Side-chain preferences of a minibinder against a TetR-family regulator

A binder at this site has to cover a helical surface rich in methionine, leucine and phenylalanine while accommodating the aspartates and arginines beside it. The target is a putative TetR-family transcriptional regulator from Actinomycetes, and the binder is a helical miniprotein of 67 residues. Nothing here is measured: structures and outcomes alike are computed predictions.

Target sequence: MAGRNAPGPVLGARVAGVIDGGVRVATIVSKEQYFEAALSVLADGGFKSLNIGVMCRRLGVTSGSFYNYFGNWEGFVRALLEYWEGRQNEVLRGTEFGSGDAHADLEMLRDITAGLDHAAEAAIRAWSMNDELVRTMLTRVDENRYKTTRRTIQGIVDDESTATALADLGTAMLFGYQQMVSSGRKVDRTRMFDDFVRFVMMSSMFGRSS

Starting binder: MEKEAKKLYKKAKKLLKKVEGDPEVYDIMKKLIDYVAEEVEDNEIQKSLFRLLIRFLEKFIEWKKKQ

Predicted structure:
Amino acid sequence: MAGRNAPGPVLGARVAGVIDGGVRVATIVSKEQYFEAALSVLADGGFKSLNIGVMCRRLGVTSGSFYNYFGNWEGFVRALLEYWEGRQNEVLRGTEFGSGDAHADLEMLRDITAGLDHAAEAAIRAWSMNDELVRTMLTRVDENRYKTTRRTIQGIVDDESTATALADLGTAMLFGYQQMVSSGRKVDRTRMFDDFVRFVMMSSMFGRSS
Amino acid sequence: MEKEAKKLYKKAKKLLKKVEGDPEVYDIMKKLIDYVAEEVEDNEIQKSLFRLLIRFLEKFIEWKKKQ
Repeated sequence: MAGRNAPGPVLGARVAGVIDGGVRVATIVSKEQYFEAALSVLADGGFKSLNIGVMCRRLGVTSGSFYNYFGNWEGFVRALLEYWEGRQNEVLRGTEFGSGDAHADLEMLRDITAGLDHAAEAAIRAWSMNDELVRTMLTRVDENRYKTTRRTIQGIVDDESTATALADLGTAMLFGYQQMVSSGRKVDRTRMFDDFVRFVMMSSMFGRSS
Repeated sequence: MEKEAKKLYKKAKKLLKKVEGDPEVYDIMKKLIDYVAEEVEDNEIQKSLFRLLIRFLEKFIEWKKKQ
């Protein structure tokens, strides 16, 4: 591993322009603040805009704290991806499935989907086309979401092939919406995800054994 | 659009006309058919989704005849 910065004194939490040992209050920049700055940069300008300098300028710090936390760029990217994946998994785990009301569960998934940071995710999805580590992580996120969506739909329709196709439709709508967001087109995302829920409910007329 | 996907799209549109008398169903199905045709780039996914939409329309039309 080239470029590992061995820390001397830990300088990484200090805000740029704060004199070490001076009279001013030092603002500590956390790992999580770096991750959130990175997600903001991704949302604004895509993965090609993401670099140490941009993040440090947004946070008002010098690059020393970055190297103290992450060692190098590769170390940062791995940590960022773990952070983002963990957040996506936590959102799914925070949803109680099997409440006994499959329609309510599907509406909850719709609301979670509508609340995602679609600009950042669209940037991560574009990044995955050019980076194997990102692609592997995103595949896991997509698989977990698909499993949850399909399981929820299976509570509404009995037929397994119909549930699979509906989950595929929901996935395609999410990917297409994020592509629209990336292109700057304005789309009423509430309407789109509501239309999906209505279609799933309409499909239950023919797939349920009662 | 791939050749088989075009055939499925044309079939979906033909069936869509048969539900014009049901405004809510027509509106939703038109939006979904257009979305799949215009925005889904993977040919195998696109064909699978058209088959789903066609299957729904065929079952809805059949159900309406029995009412």

The binder engages the target with its second and third helices. Below, residues numbered up to 67 are the binder's and all higher numbers are the target's. Each variant is built on and compared with the reference, the best design up to that point, which is initially the starting binder.

I28E is likely a setback. The binder's Ile28, on helix 2, rests against the target's Arg198 and Met202, whereas the glutamate variant cannot be placed reliably. The cost of partly burying a carboxylate may outweigh any attraction to the arginine. Isoleucine stays.

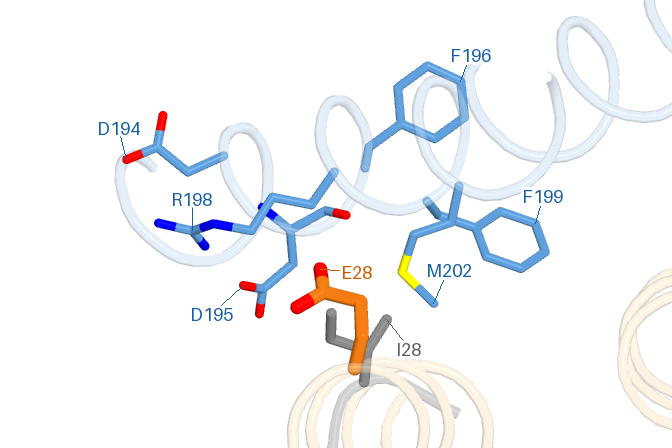
I28E, with the old side chain in gray, the new one in orange and target residues, including Asp195, Arg198, Phe199 and Met202, in blue. Throughout, dashed lines are the polar contacts of just the one model drawn; the text counts only contacts that most of the models share.

Y35Q+L52K may make the binder less potent than the reference, according to the prediction. Tyr35 on helix 2 lies against Ala172, Met173, Met180 and Met192 and hydrogen-bonds to the Ala172 backbone, while Leu52 on helix 3 meets Ala165 and Leu169. The variant has no dependable pose. Both mutations bring polar groups to nonpolar patches, so either could be responsible, and neither is kept.

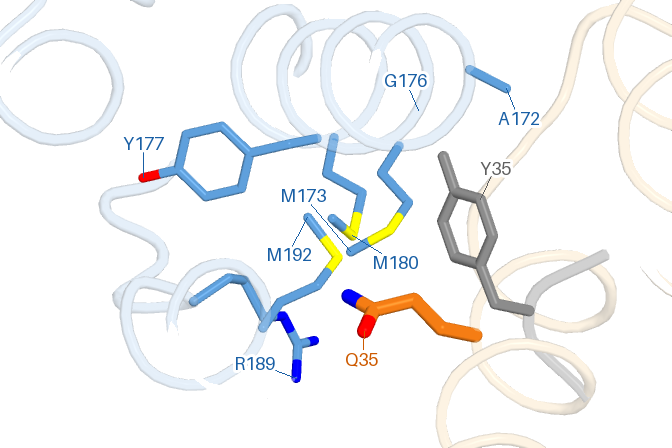
Y35Q with nearby target residues, including Ala172, Met173, Met180 and Met192.

For I28L+R55K, the predicted verdict is much better. Leu28 keeps isoleucine's contacts with Arg198 and Met202 and also reaches Asp195 and Phe199. Position 55 on helix 3 remains peripheral, grazing Ala165 as arginine and Asp159 and Thr162 as lysine. The contacts suggest a better fit at 28, although the pair does not separate the two effects. This variant becomes the reference.

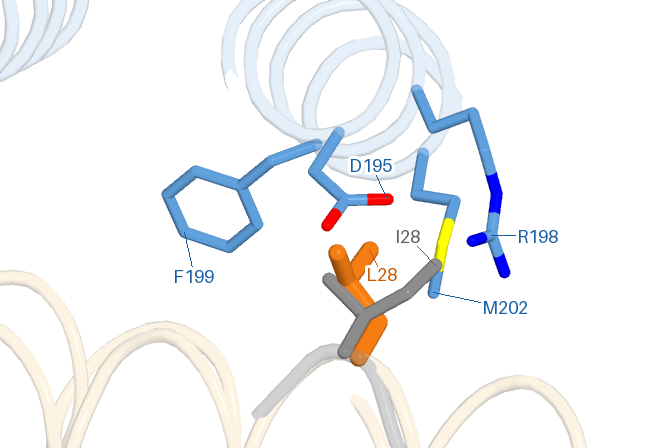
I28L beside target residues Asp195, Arg198, Phe199 and Met202.

The binder carrying E24D+L28E is predicted to underperform the reference by a wide margin. Glu24 on helix 2 only brushes Arg198, whereas Leu28 is closely packed, and no clear binding mode remains once both are replaced. Charge at 28 is the likelier cause, given I28E, but E24D is not tested alone. Both are dropped.

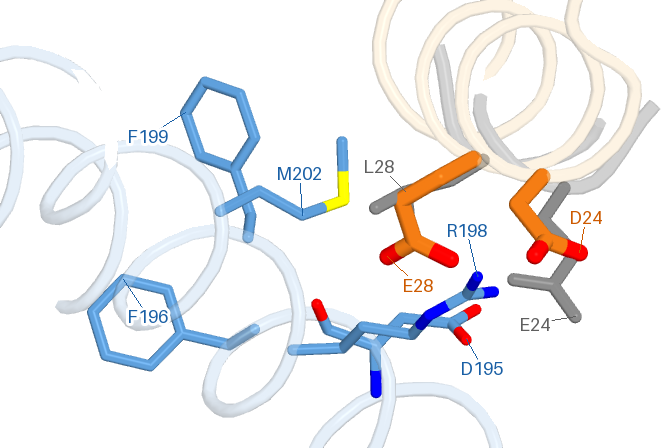
E24D+L28E near target residues Asp195, Phe196, Arg198, Phe199 and Met202.

With L28F+E41L, the modelled binder appears to hold the target far less tightly. Glu41 sits in a loop without lasting target contact, so suspicion falls on phenylalanine, which may be too bulky for leucine's place between Asp195 and Met202. The variant's placement is too uncertain to confirm this, and the reference stands.

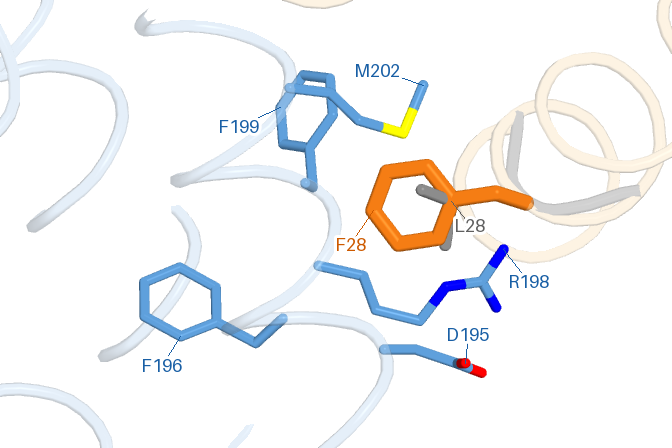
L28F laid onto the earlier design's pose, by target residues Asp195, Arg198, Phe199 and Met202.

L52Q is predicted to strongly disfavor complex formation. In the reference, Leu52 nestles against Ala165, Leu166 and Phe199, and with glutamine no trustworthy complex emerges. Those target side chains offer an amide no hydrogen bonds to replace the ones it makes with water, which probably explains the loss. Leucine stays.

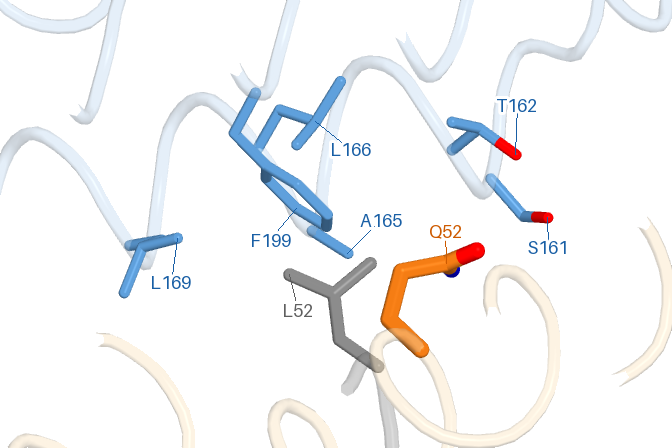
L52Q among target residues including Ala165, Leu166, Leu169 and Phe199.

L28W is likely a major setback and is not kept. Leucine's fit against Asp195, Arg198, Phe199 and Met202 gives way to an unresolved pose. The large indole presumably lacks room, which suggests that hydrophobicity alone is not enough here.

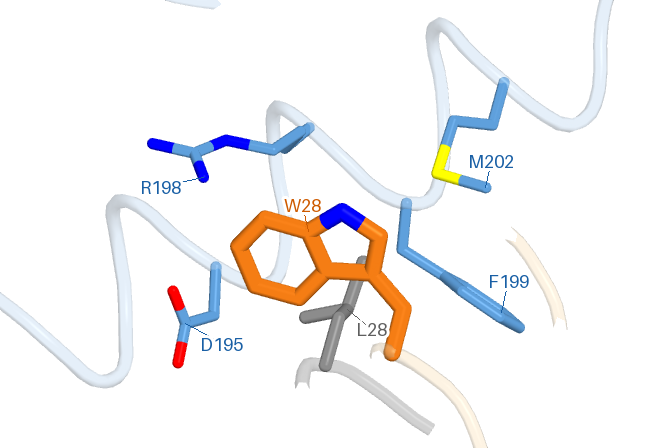
L28W beside target residues Asp195, Arg198, Phe199 and Met202.

W63M is expected to render the binder less potent. Trp63 on helix 3 leans on Phe206, and methionine touches both Met205 and Phe206. Elsewhere, Tyr35 loses the hydrogen bonds it makes in the reference to the backbone of Ala172 and Met173. A rigid ring may seat the whole binder better than a flexible chain does. Tryptophan remains.

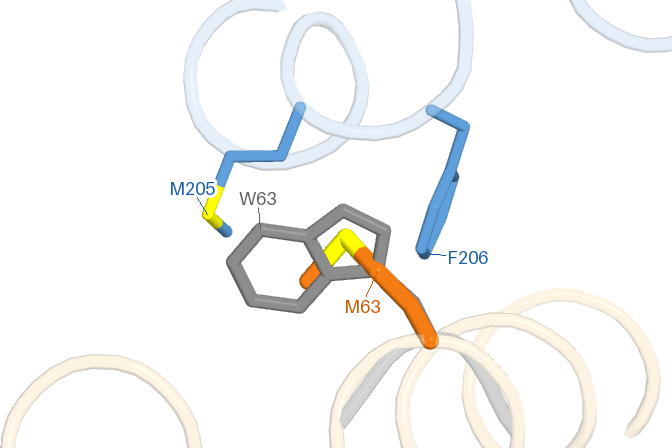
W63M by target residues Met205 and Phe206, with the old binder laid onto the new pose.

In a word, the prediction for F56Q is worse. Phe56 on helix 3 spans Phe199, Met202, Ser203 and Phe206, while glutamine retains only Phe199 and Ser203. The smaller, polar side chain seems to leave nonpolar surface poorly covered, and the mutation is discarded.

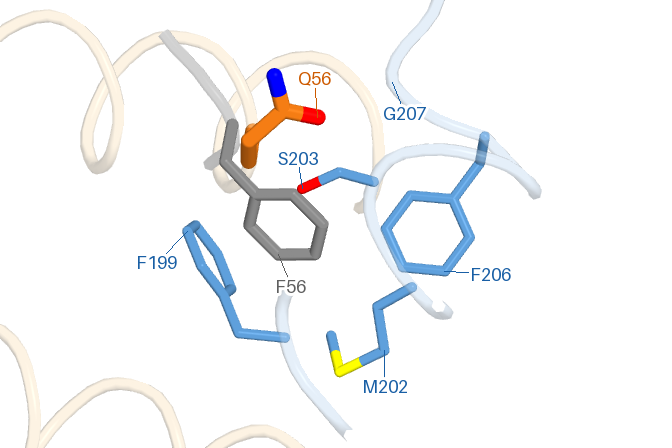
F56Q facing target residues Phe199, Met202, Ser203 and Phe206.

The L28A variant falls far short of the reference in predicted binding and is set aside. It has no well-defined pose to inspect, but a methyl group probably cannot fill the space that leucine occupies against Arg198, Phe199 and Met202.

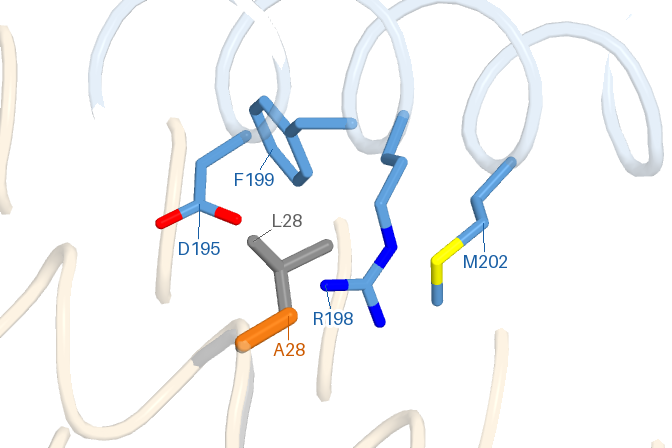
L28A laid onto the earlier design's pose, by target residues Asp195, Arg198, Phe199 and Met202.

With L28V, computed binding appears much weaker. Valine still meets Arg198, Phe199 and Met202 but, like the original isoleucine, misses Asp195. Both branch at the beta carbon, whereas leucine branches one carbon farther out, so reach and shape seem to matter. Leu28 is retained.

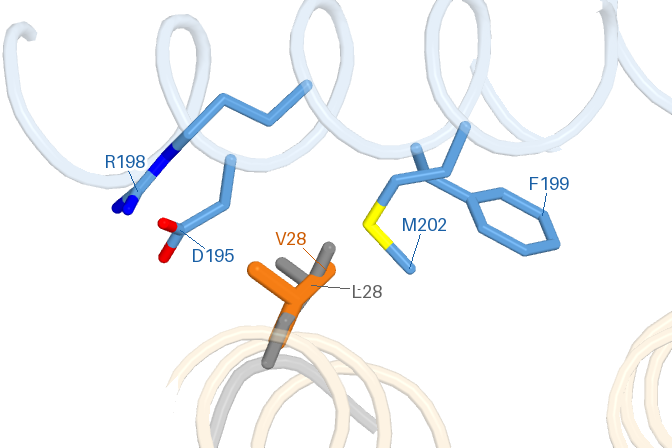
L28V beside target residues Asp195, Arg198, Phe199 and Met202.

K31R is predicted to strongly favor complex formation. Lys31 on helix 2 forms a salt bridge with Asp195, close to the like charges of Arg191 and Arg198. Arginine keeps the bridge and those neighbors, and also packs against Arg191. Its flat guanidinium group spreads the charge and may therefore lie against another arginine more comfortably. K31R joins the reference.

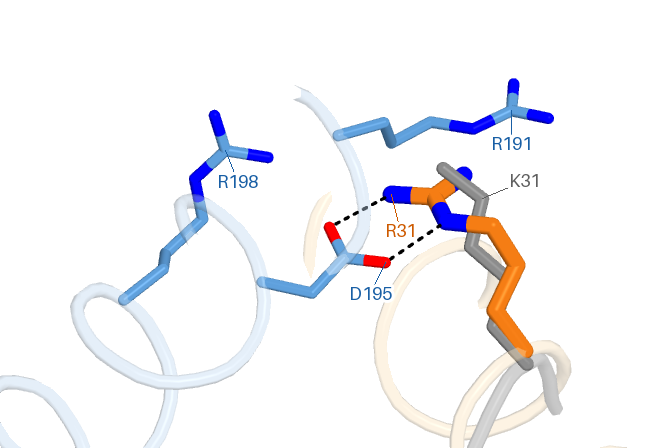
K31R with target residues Arg191, Asp195 and Arg198.

E41Q+F56Y is likely a wash. Tyr56 covers the same Phe199, Met202, Ser203 and Phe206 as phenylalanine, and loop position 41 loses only a glancing contact with Gln179. Unless the two effects cancel, the ring seems to be what counts at 56, with the hydroxyl tolerated. The reference is unchanged.

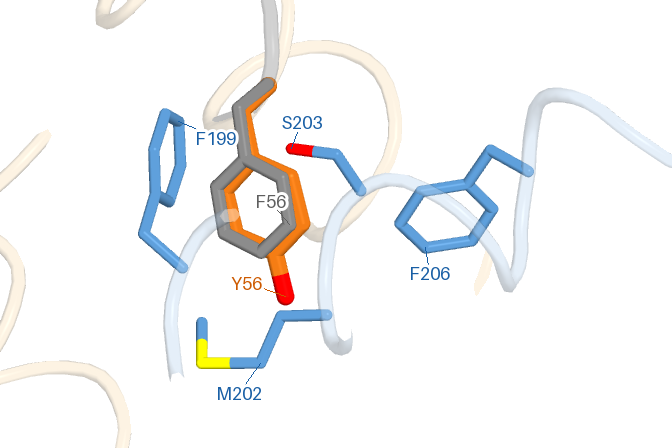
F56Y facing target residues Phe199, Met202, Ser203 and Phe206.

L52Y may leave the binder less potent, as modelled. Leu52 now contacts Ala165, Leu166, Leu169 and Phe199. Tyrosine gives up Leu169, picks up Thr162 and hydrogen-bonds to Ser203. That bond apparently does not make up for a poorer fit in a patch suited to a compact aliphatic group, and leucine stays.

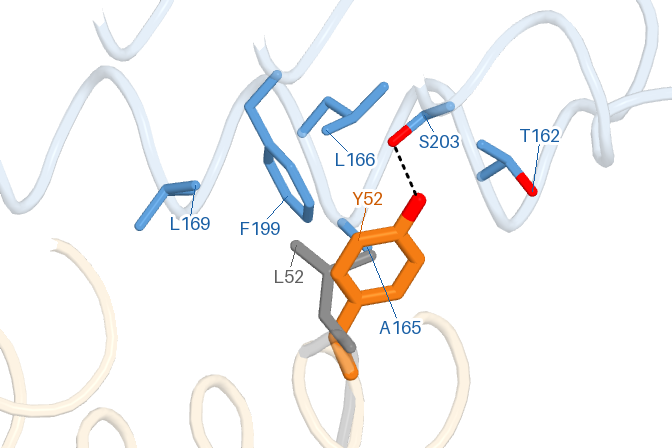
L52Y among target residues Thr162, Ala165, Leu166, Leu169, Phe199 and Ser203.

Summed up in a word, the prediction for Y35F is better. Removing the hydroxyl sacrifices the hydrogen bonds to the Ala172 and Met173 backbone, but the ring stays against Met173, Met180 and Met192 and adds packing on Ala172 and Gly176. It may settle more closely with no polar group to bury. Y35F is carried forward.

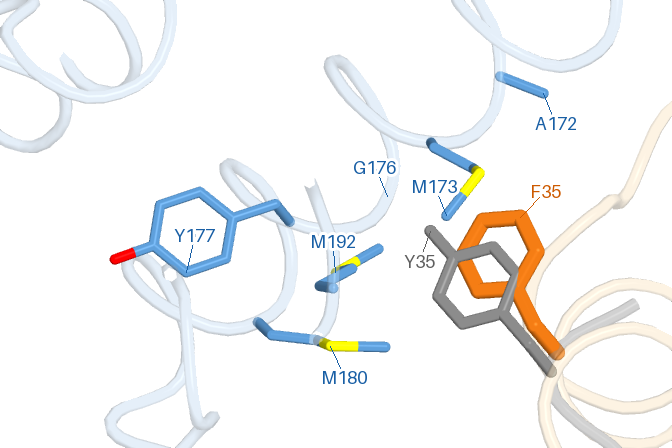
Y35F among target residues including Ala172, Met173, Gly176, Met180 and Met192.

The best design overall carries I28L+K31R+Y35F+R55K. It ranks far above the start in predicted binding, and its interface is modelled with confidence.

Final binder: MEKEAKKLYKKAKKLLKKVEGDPEVYDLMKRLIDFVAEEVEDNEIQKSLFRLLIKFLEKFIEWKKKQ

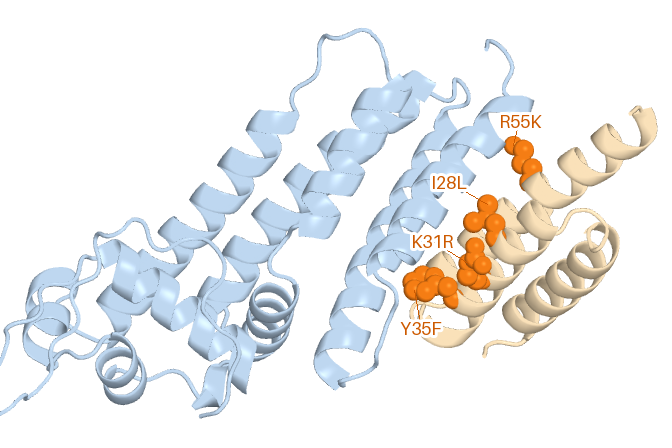
The final complex, with the target in pale blue, the binder in pale orange and the side chains that differ from the start as orange spheres.

The predictions favor a closely fitted nonpolar face with charged residues at its border. On binder helix 2, they prefer leucine at 28, arginine at 31 opposite the target's Asp195 and Arg191, and phenylalanine at 35 among the target's methionines. On helix 3, they prefer leucine at 52, an aromatic ring at 56 between Phe199 and Phe206, and tryptophan over methionine at 63. The binder's Val25, Met29, Leu32, Leu49, Leu53, Lys59 and Phe60 add packing, and Glu24 and Glu39 form salt bridges with Arg198 and Arg185 respectively, though none of these is varied alone.

The predictions disfavor charged, smaller or aromatic replacements for Leu28, polar or bulky residues at 52, and loss of the ring at 56. At both 35 and 52, they rank a well-fitting nonpolar side chain above a tyrosine that offers hydrogen bonding.